# A minibinder for a DUF4219 domain-containing protein

The target is a DUF4219 domain-containing protein from Vitis vinifera.

Target sequence: MEPHQEGASIGRPPFLTGKNYSHWKVRMQYFLKMQSEKVWNAVEFGWSPPKVLDREGRPTHVIKPKLEWDRGDNEASENNARAMYSIFNAISTDEFRRIATCTSAKEAWDIL

Starting binder sequence: SKAAELRRQGEQMQARFRRDIAELRGQLKAAEERGDSPERIAELKRMIVLAKGNKQMMADFFAGELAKL

Predicted starting complex, target first:
């Protein structure tokens, strides 16, 4: 059974009020999982730009050019971006400045 | 409409990043005028680069969401 999310704009996440981060994190986790488990996986396990592989299939230190990203690379990047937006949209200006320079949803989540 | 809401959400996020980047640039200018350590100046410059990257990531994300409509 496919989820009925066609045409929906990005939903409104639970807003962080005060400093009750633990309670907010539980509600935010459910919000992200409701979008998809892959969006939540970006928070739980993190994301980083894909890297060029050597002959043995091991990542090098070279970031793969975006034009060379396969479908999985693009999907993982999009899931991270969706998680990041959800977190950014759930917080005050003061909290936003703490995480605006984070490169992954996991990094942002761990700071809060 | 869905498109109008996505555009509004995207523009709100762009505005938040513009304000944050402007503040970081002001902090950098003040640090340079004070003669703060090279390490502090480099930190501020890196923070600006990262914030600009995230601003672009959000722009790309919303462009992708709009293209799906």
């Amino acid at each position: 059974m496919e989820p009925h999310q066609e045409g929906a704009s990005i939903g409104r996440p639970p807003f962080l009020t005060g400093k009750n981060y633990s309670h907010w994190k539980v509600r935010m986790q459910y919000f992200l999982k409701m979008q998809s488990e892959k969006v939540w996986n970006a928070v739980e396990f993190g994301w980083s730009p894909p890297k060029v592989l050597d002959r043995e299939g091991r990542p090098t230190h070279v970031i793969k050019p975006k034009l060379e990203w396969d479908r999985g690379d693009n999907e993982a990047s999009e899931n991270n971006a969706r998680a990041m937006y959800s977190i950014f949209n759930a917080i005050s200006t003061d909290e936003f400045r703490r995480i605006a320079t984070c490169t992954s949803a996991k990094e942002a989540w761990d700071i809060l | 409409s869905k498109a109008a809401e996505l555009r509004r959400q995207g523009e709100q996020m762009q505005a938040r990043f513009r304000r944050d980047i402007a503040e970081l640039r002001g902090q950098l200018k003040a640090a340079e005028e004070r003669g703060d350590s090279p390490e502090r100046i480099a930190e501020l410059k890196r923070m600006i680069v990262l914030a600009k990257g995230n601003k672009q990531m959000m722009a790309d994300f919303f462009a992708g969401e709009l293209a799906k409509l």

All structures and binding effects here are predictions from computer models of the interface, not measurements.

## Helix 1 beside the target's Phe96

Design 1 carries p.Arg16Lys in the binder's helix 1. Arg16 hydrogen-bonds to the backbone of target Phe88, Ile91 and Ser92 and rests against target Phe96. Once this variant is adopted, the binder is predicted to bind more loosely. Lysine keeps the contacts with target Phe88 and Phe96 but loses the other bonds, perhaps because its amine cannot span the backbone as a guanidinium group does. The starting design remains the template, the best so far and the base for the next substitution.

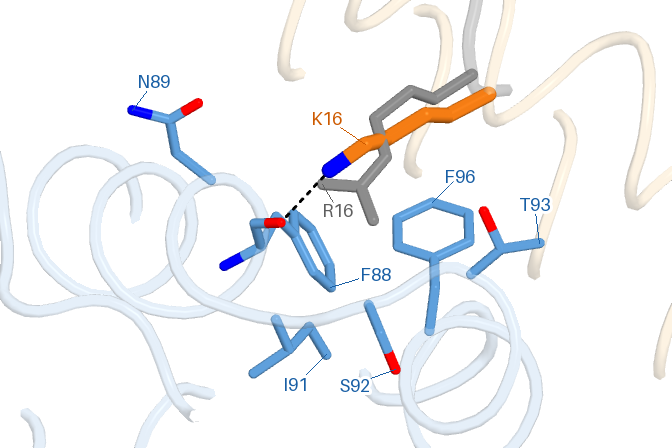
The p.Arg16Lys site, with the old side chain in gray, the new one in orange, and target residues including Phe88, Ile91, Ser92 and Phe96 in blue. Dashes in these pictures mark polar contacts in a single prediction; the text counts only contacts that most of the models share.

Design 2 makes p.Asp20Ser one turn along helix 1, where Asp20 forms a salt bridge with target Arg97. Upon this substitution, the complex is expected to form more readily. Serine gives up the bridge and only grazes target Phe96 and Ala100. Holding a carboxylate near those nonpolar residues may cost more than the bridge repays. This design becomes the template.

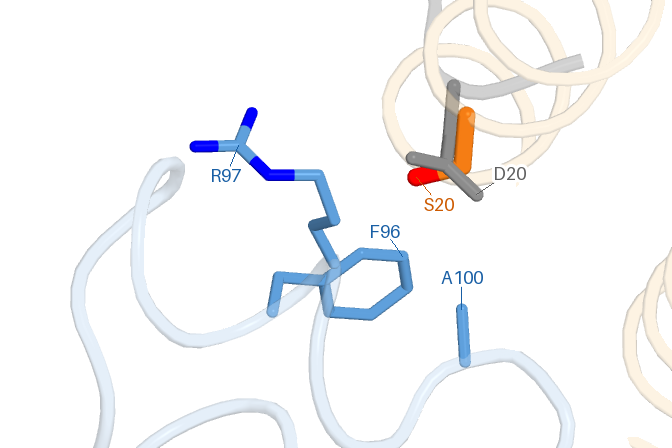
The p.Asp20Ser site with target Phe96, Arg97 and Ala100.

Design 3 applies p.Arg16Glu to the arginine that bonds to the target backbone. The variant is predicted to leave the binder just as able to bind. Glutamate hydrogen-bonds to target Thr93 and lies against it and Phe96. Elsewhere, binder Met13 and Met58 gain contacts with target Phe96 and Met84 respectively, while binder Asp60 loses its salt bridge to target Lys66. These changes may cancel out. The template keeps Arg16.

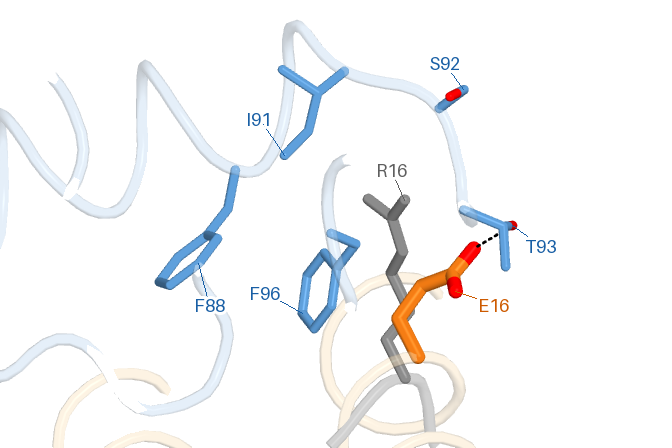
The p.Arg16Glu site with target Phe88, Ile91, Ser92, Thr93 and Phe96.

## The target's Tyr85 and the edges of the interface

Design 4 changes helix 2 by p.Met58Ser. Met58 nestles among target Ala81, Tyr85 and Phe88. What follows for predicted binding is severe impairment. Of these partners, serine reaches only Tyr85, with a backbone hydrogen bond, and several contacts shift elsewhere. A short polar side chain probably leaves this hydrophobic surface poorly covered. Met58 stays.

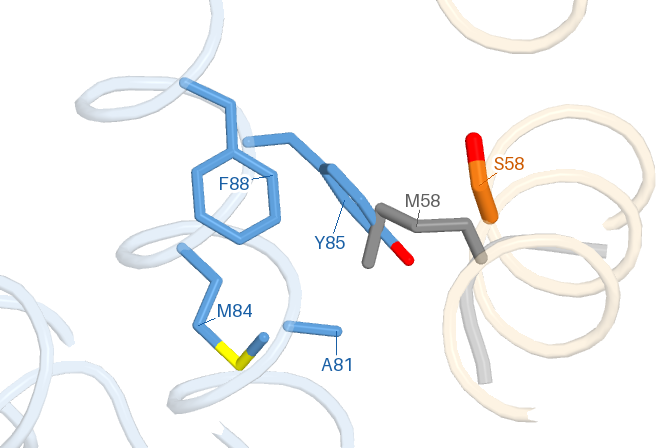
The p.Met58Ser site with target Ala81, Met84, Tyr85 and Phe88.

Design 5 carries p.Arg19Ile in helix 1, where Arg19 has no lasting contact with the target. With this variant in place, the modelled binder binds as before. Isoleucine finds no partner either, so the position likely contributes little. The template is unchanged.

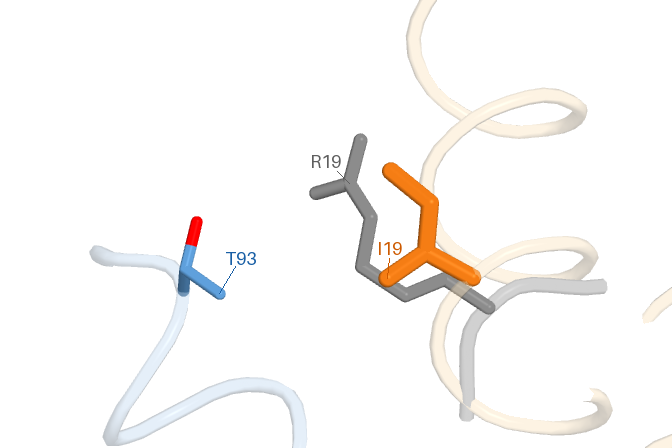
The p.Arg19Ile site with target Thr93.

Design 6 makes p.Gln9Ala in helix 1, where Gln9 hydrogen-bonds to target Tyr85. Upon this substitution, the complex is predicted to form as readily. Alanine merely brushes the tyrosine, which suggests that the hydrogen bond is worth little, perhaps because water can replace it. The template retains Gln9.

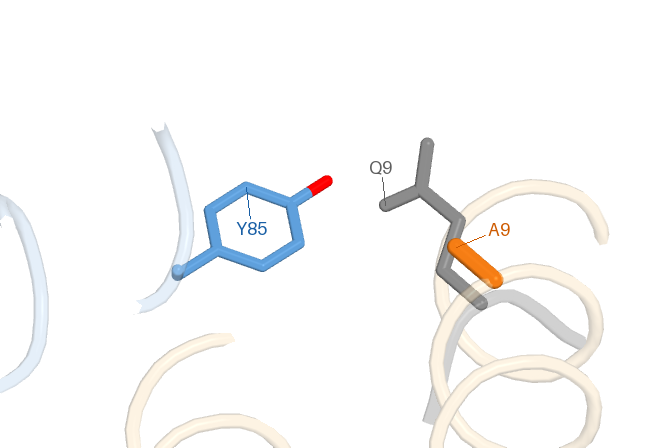
The p.Gln9Ala site with target Tyr85.

Design 7 places p.Lys68Asp near the end of helix 2. Lys68 forms a salt bridge with target Glu78 while sitting near the like charge of target Arg82. The variant is expected to leave the binder less able to bind. Aspartate makes no stable contact, and the likely cost is the bridge, since a short acidic side chain cannot pair with a glutamate. Lys68 stays.

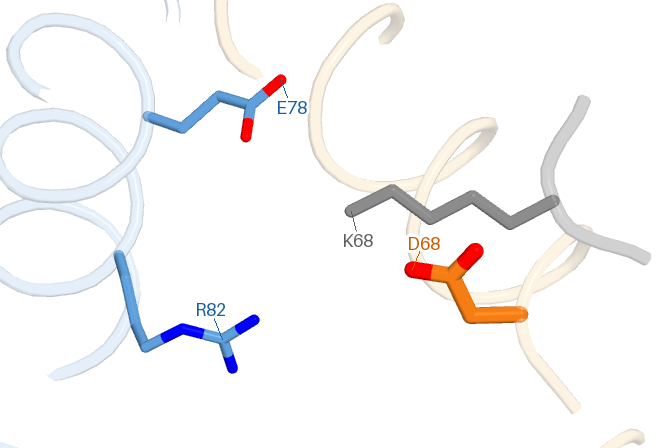
The p.Lys68Asp site with target Glu78 and Arg82.

Design 8 changes the binder by p.Met58Glu, replacing the methionine that covers target Ala81, Tyr85 and Phe88. The computed result is a large impairment of binding. Glutamate still touches both aromatic residues and hydrogen-bonds to the tyrosine's backbone, but it loses the alanine, and binder Asp60 parts from target Lys66. Burying a charge here is probably costly. Taken with serine, this suggests that the site needs nonpolar character as well as length. The template keeps Met58.

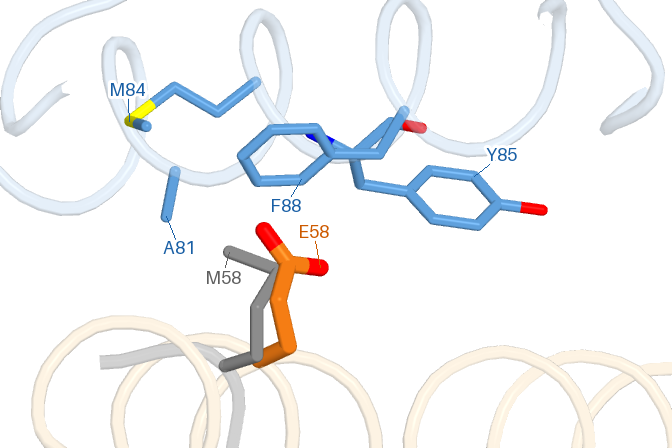
The p.Met58Glu site with target Ala81, Met84, Tyr85 and Phe88.

## Along the target's backbone

Design 9 repeats p.Arg16Lys, now on the Ser20 template, where Arg16 still bonds to the backbone of target Phe88, Ile91 and Ser92. Once the variant is adopted, the binder is predicted to bind as before. Lysine again keeps only target Phe88 and Phe96. Binder Leu6 gains a contact with target Ile10, and binder Asp60 loses its bridge. The contacts do not clearly explain the difference from design 1, but the value of arginine seems to depend on context. Arg16 stays.

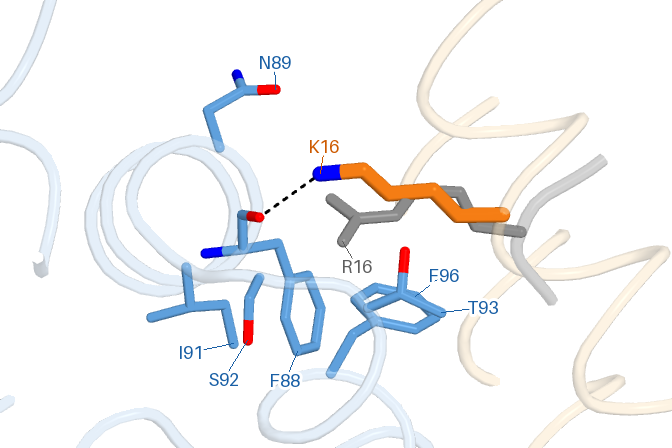
The p.Arg16Lys site with target Phe88, Asn89, Ile91, Ser92, Thr93 and Phe96.

Design 10 makes p.Asn54Ser in helix 2. Asn54 hydrogen-bonds to the backbone of Ala100 and Cys102 in a target loop. Upon this substitution, the complex is expected to form far less readily. The variant cannot be placed reliably on the target, so its contacts are unknown. Asparagine's amide can both donate and accept hydrogen bonds, and serine may be too short to fasten the loop in the same way. The template keeps Asn54.

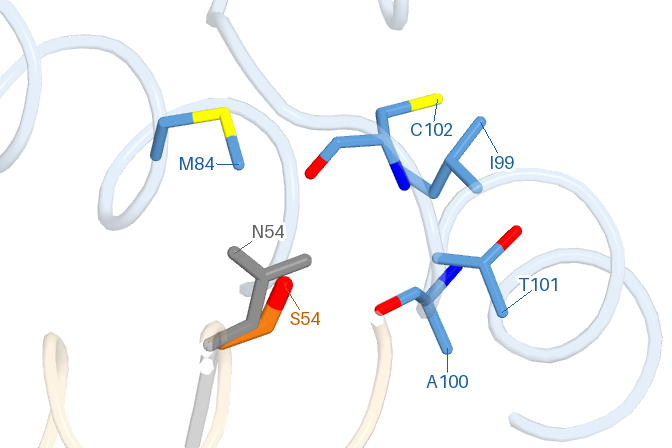
The p.Asn54Ser variant laid onto the earlier design's pose, with target residues including Ala100, Thr101 and Cys102.

## The facing sides of helices 1 and 2

Design 11 carries p.Glu65Leu in helix 2. Glu65 forms a salt bridge with target Arg82 but also lies near the negative charge of target Glu78. The variant is predicted to leave the binder better able to bind. Leucine settles against target Gly7 and Ile10. Binder Met13 gains a contact with target Phe96, binder Lys68 no longer lies near target Arg82, and binder Gln9 loses its hydrogen bond. Less repulsion and more nonpolar contact plausibly outweigh the lost bridge. This design, with Ser20 and Leu65, becomes the template.

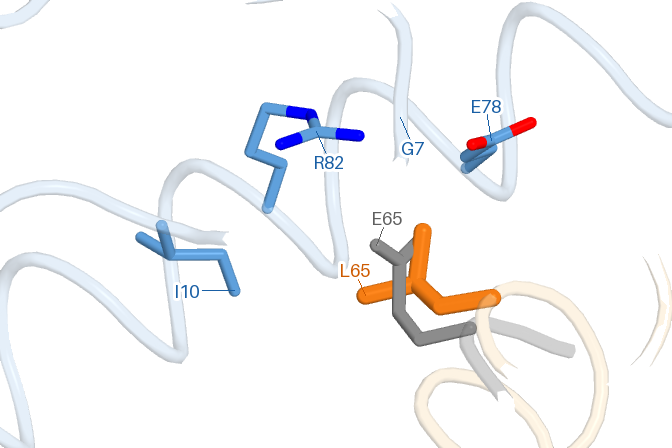
The p.Glu65Leu site with target Gly7, Ile10, Glu78 and Arg82.

Design 12 changes helix 1 by p.Phe17Leu. Phe17 lies against target Phe88, Phe96 and Ala100. There is no net effect on predicted binding. Of those partners leucine keeps only Phe96, and binder Ser20 and Met58 also lose some contact, while binder Leu50 gains target Thr103. A smaller hydrophobic residue appears sufficient, though the contacts do not show why the losses cost nothing. Phe17 stays.

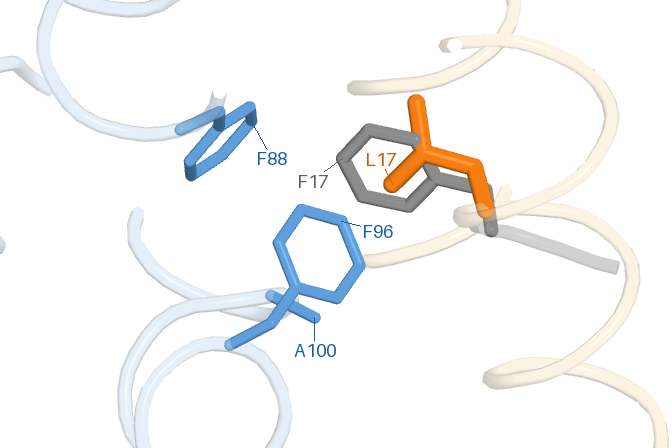
The p.Phe17Leu site with target Phe88, Phe96 and Ala100.

Design 13 makes p.Leu50Ile in helix 2, where Leu50 leans on target Thr101. Once this variant is adopted, the modelled binder holds the target more loosely. Isoleucine touches both Thr101 and Thr103 of the target, so lost contacts do not explain the result. Its branch close to the backbone may suit the helix less well. The template keeps Leu50.

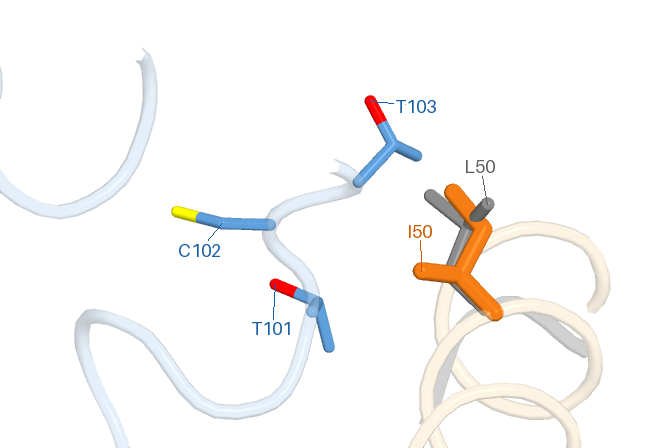
The p.Leu50Ile site with target Thr101, Cys102 and Thr103.

Design 14 carries p.Met57Val in helix 2, where Met57 rests on target Ala81 and Met84. Upon this substitution, the complex is predicted to form as readily. Valine only just reaches target Ala81, so the methionine's contacts seem dispensable here. The template is unchanged.

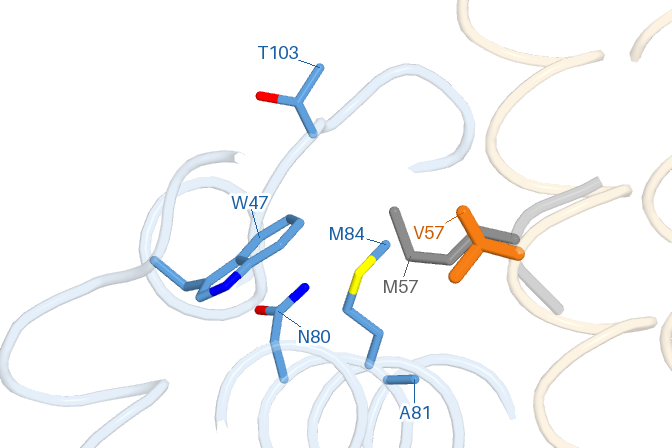
The p.Met57Val site with target residues including Asn80, Ala81 and Met84.

## Around the target's Glu78, Thr93 and Thr101

Design 15 applies p.Lys68Arg to the lysine paired with target Glu78. The variant is expected to leave the binder just as able to bind. Arginine preserves the salt bridge, although it comes near the like charge of target Arg82. Either long, positive side chain appears to serve. The template retains Lys68.

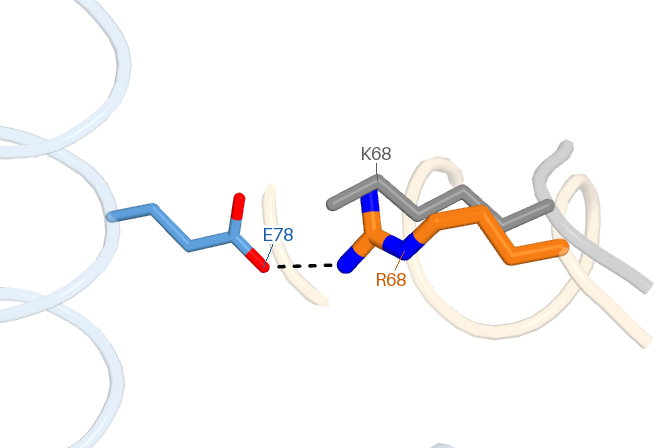
The p.Lys68Arg site with target Glu78.

Design 16 changes helix 1 by p.Leu24Ala. Leu24 has only a glancing contact with target Thr101. What follows for computed binding is no net change. Alanine has no persistent partner, and there is probably little interaction to lose. Leu24 stays.

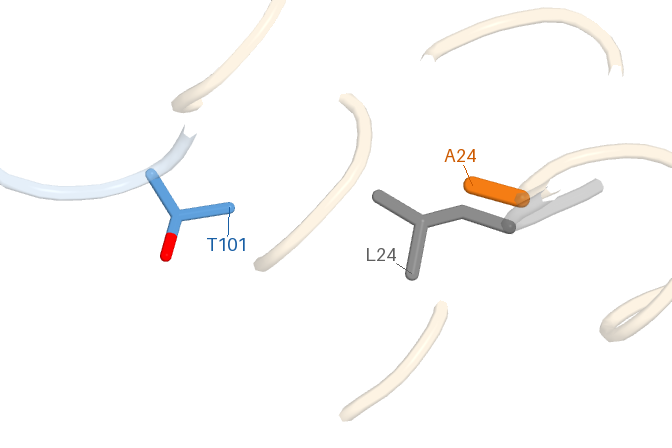
The p.Leu24Ala site with target Thr101.

Design 17 makes p.Lys68His, again at the salt bridge with target Glu78. With this variant in place, the binder is predicted to bind more loosely. Histidine makes no lasting contact, and binder Ser20 loses the contact it has with target Phe96 in this template. Shorter than lysine and mostly uncharged at neutral pH, histidine likely cannot sustain the bridge, a reading that also fits aspartate and arginine. The template keeps Lys68.

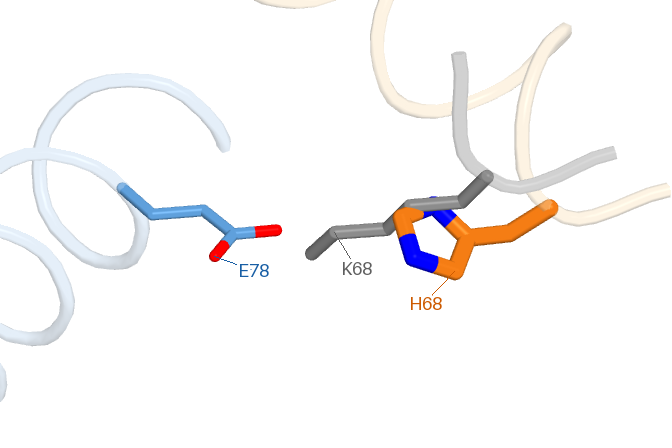
The p.Lys68His site with target Glu78.

Design 18 carries p.Arg19Met. In the current template, Arg19 skims target Thr93. Upon this substitution, the complex is expected to form as readily. Methionine does not engage the target, though binder Glu23 now rests against target Arg97. As with isoleucine, the side chain seems too peripheral to matter. The template is unchanged.

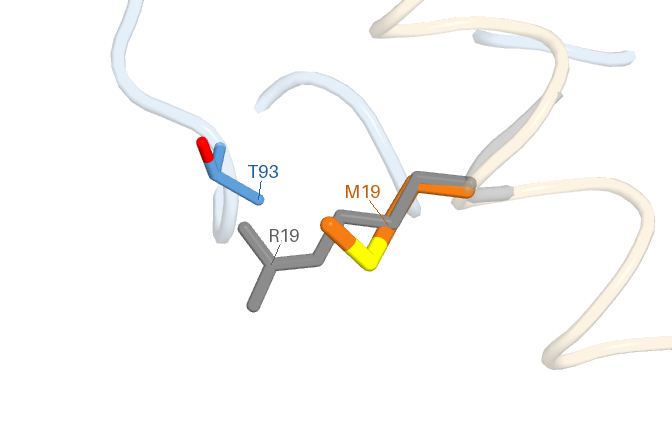
The p.Arg19Met site with target Thr93.

Design 19 makes p.Ser20Phe in helix 1, where Ser20 touches target Phe96. The variant is predicted to leave the binder better able to bind. The ring spreads across target Phe96, Arg97, Ala100 and Thr101, while binder Met13 loses its contact with target Phe96. The progression from aspartate to serine to phenylalanine suggests that this patch prefers an uncharged partner, especially one large enough to cover it. This design becomes the template.

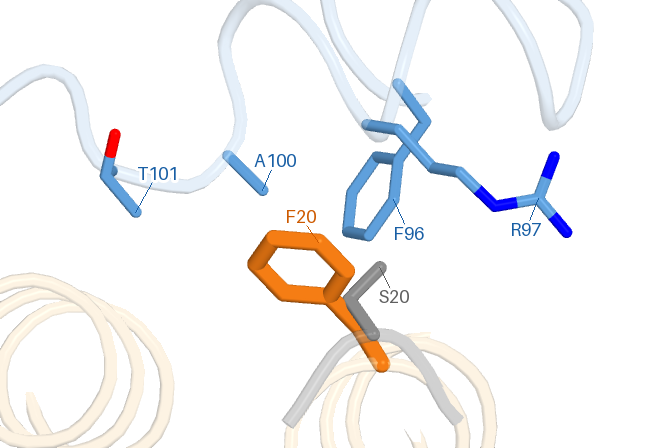
The p.Ser20Phe site with target Phe96, Arg97, Ala100 and Thr101.

## The whole interface

Design 19 is the best overall, differing from the start by p.Asp20Phe and p.Glu65Leu. It is predicted to bind far better than the starting design, and its interface is modelled with confidence.

Final binder sequence: SKAAELRRQGEQMQARFRRFIAELRGQLKAAEERGDSPERIAELKRMIVLAKGNKQMMADFFAGLLAKL

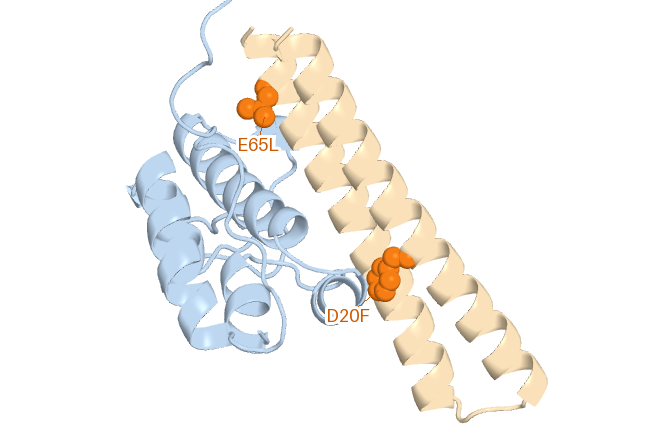
The whole final complex, with the target in pale blue, the binder in pale orange and the side chains that differ from the start as orange spheres.

The predictions favor a binder that covers the target's hydrophobic surface and hydrogen-bonds to the adjoining loop. The most sensitive binder positions tested are Met58, a long nonpolar side chain against target Ala81, Tyr85 and Phe88, and Asn54, an amide that reaches the backbone of target Ala100 and Cys102. At binder position 20, an aromatic ring does best. Binder Met13, Phe61 and Phe62 add nonpolar contact around target Tyr85, but their importance is untested.

Charge is favored selectively. Binder position 68 does best with lysine or arginine opposite target Glu78. Position 65 does better with leucine than glutamate, and since Leu65 is not among the final model's main contacts, removing the charge may matter more than the packing. Arginine is a sound choice at binder position 16, although lysine and glutamate match it on the Ser20 template. Binder positions 9, 17, 19, 24 and 57 tolerate the substitutions tried.

In the binder, the predictions argue against a small polar or acidic residue at 58, serine at 54, isoleucine at 50, and aspartate or histidine at 68. They also argue against keeping a salt bridge for its own sake, since modelled binding improves when those at positions 20 and 65 are given up.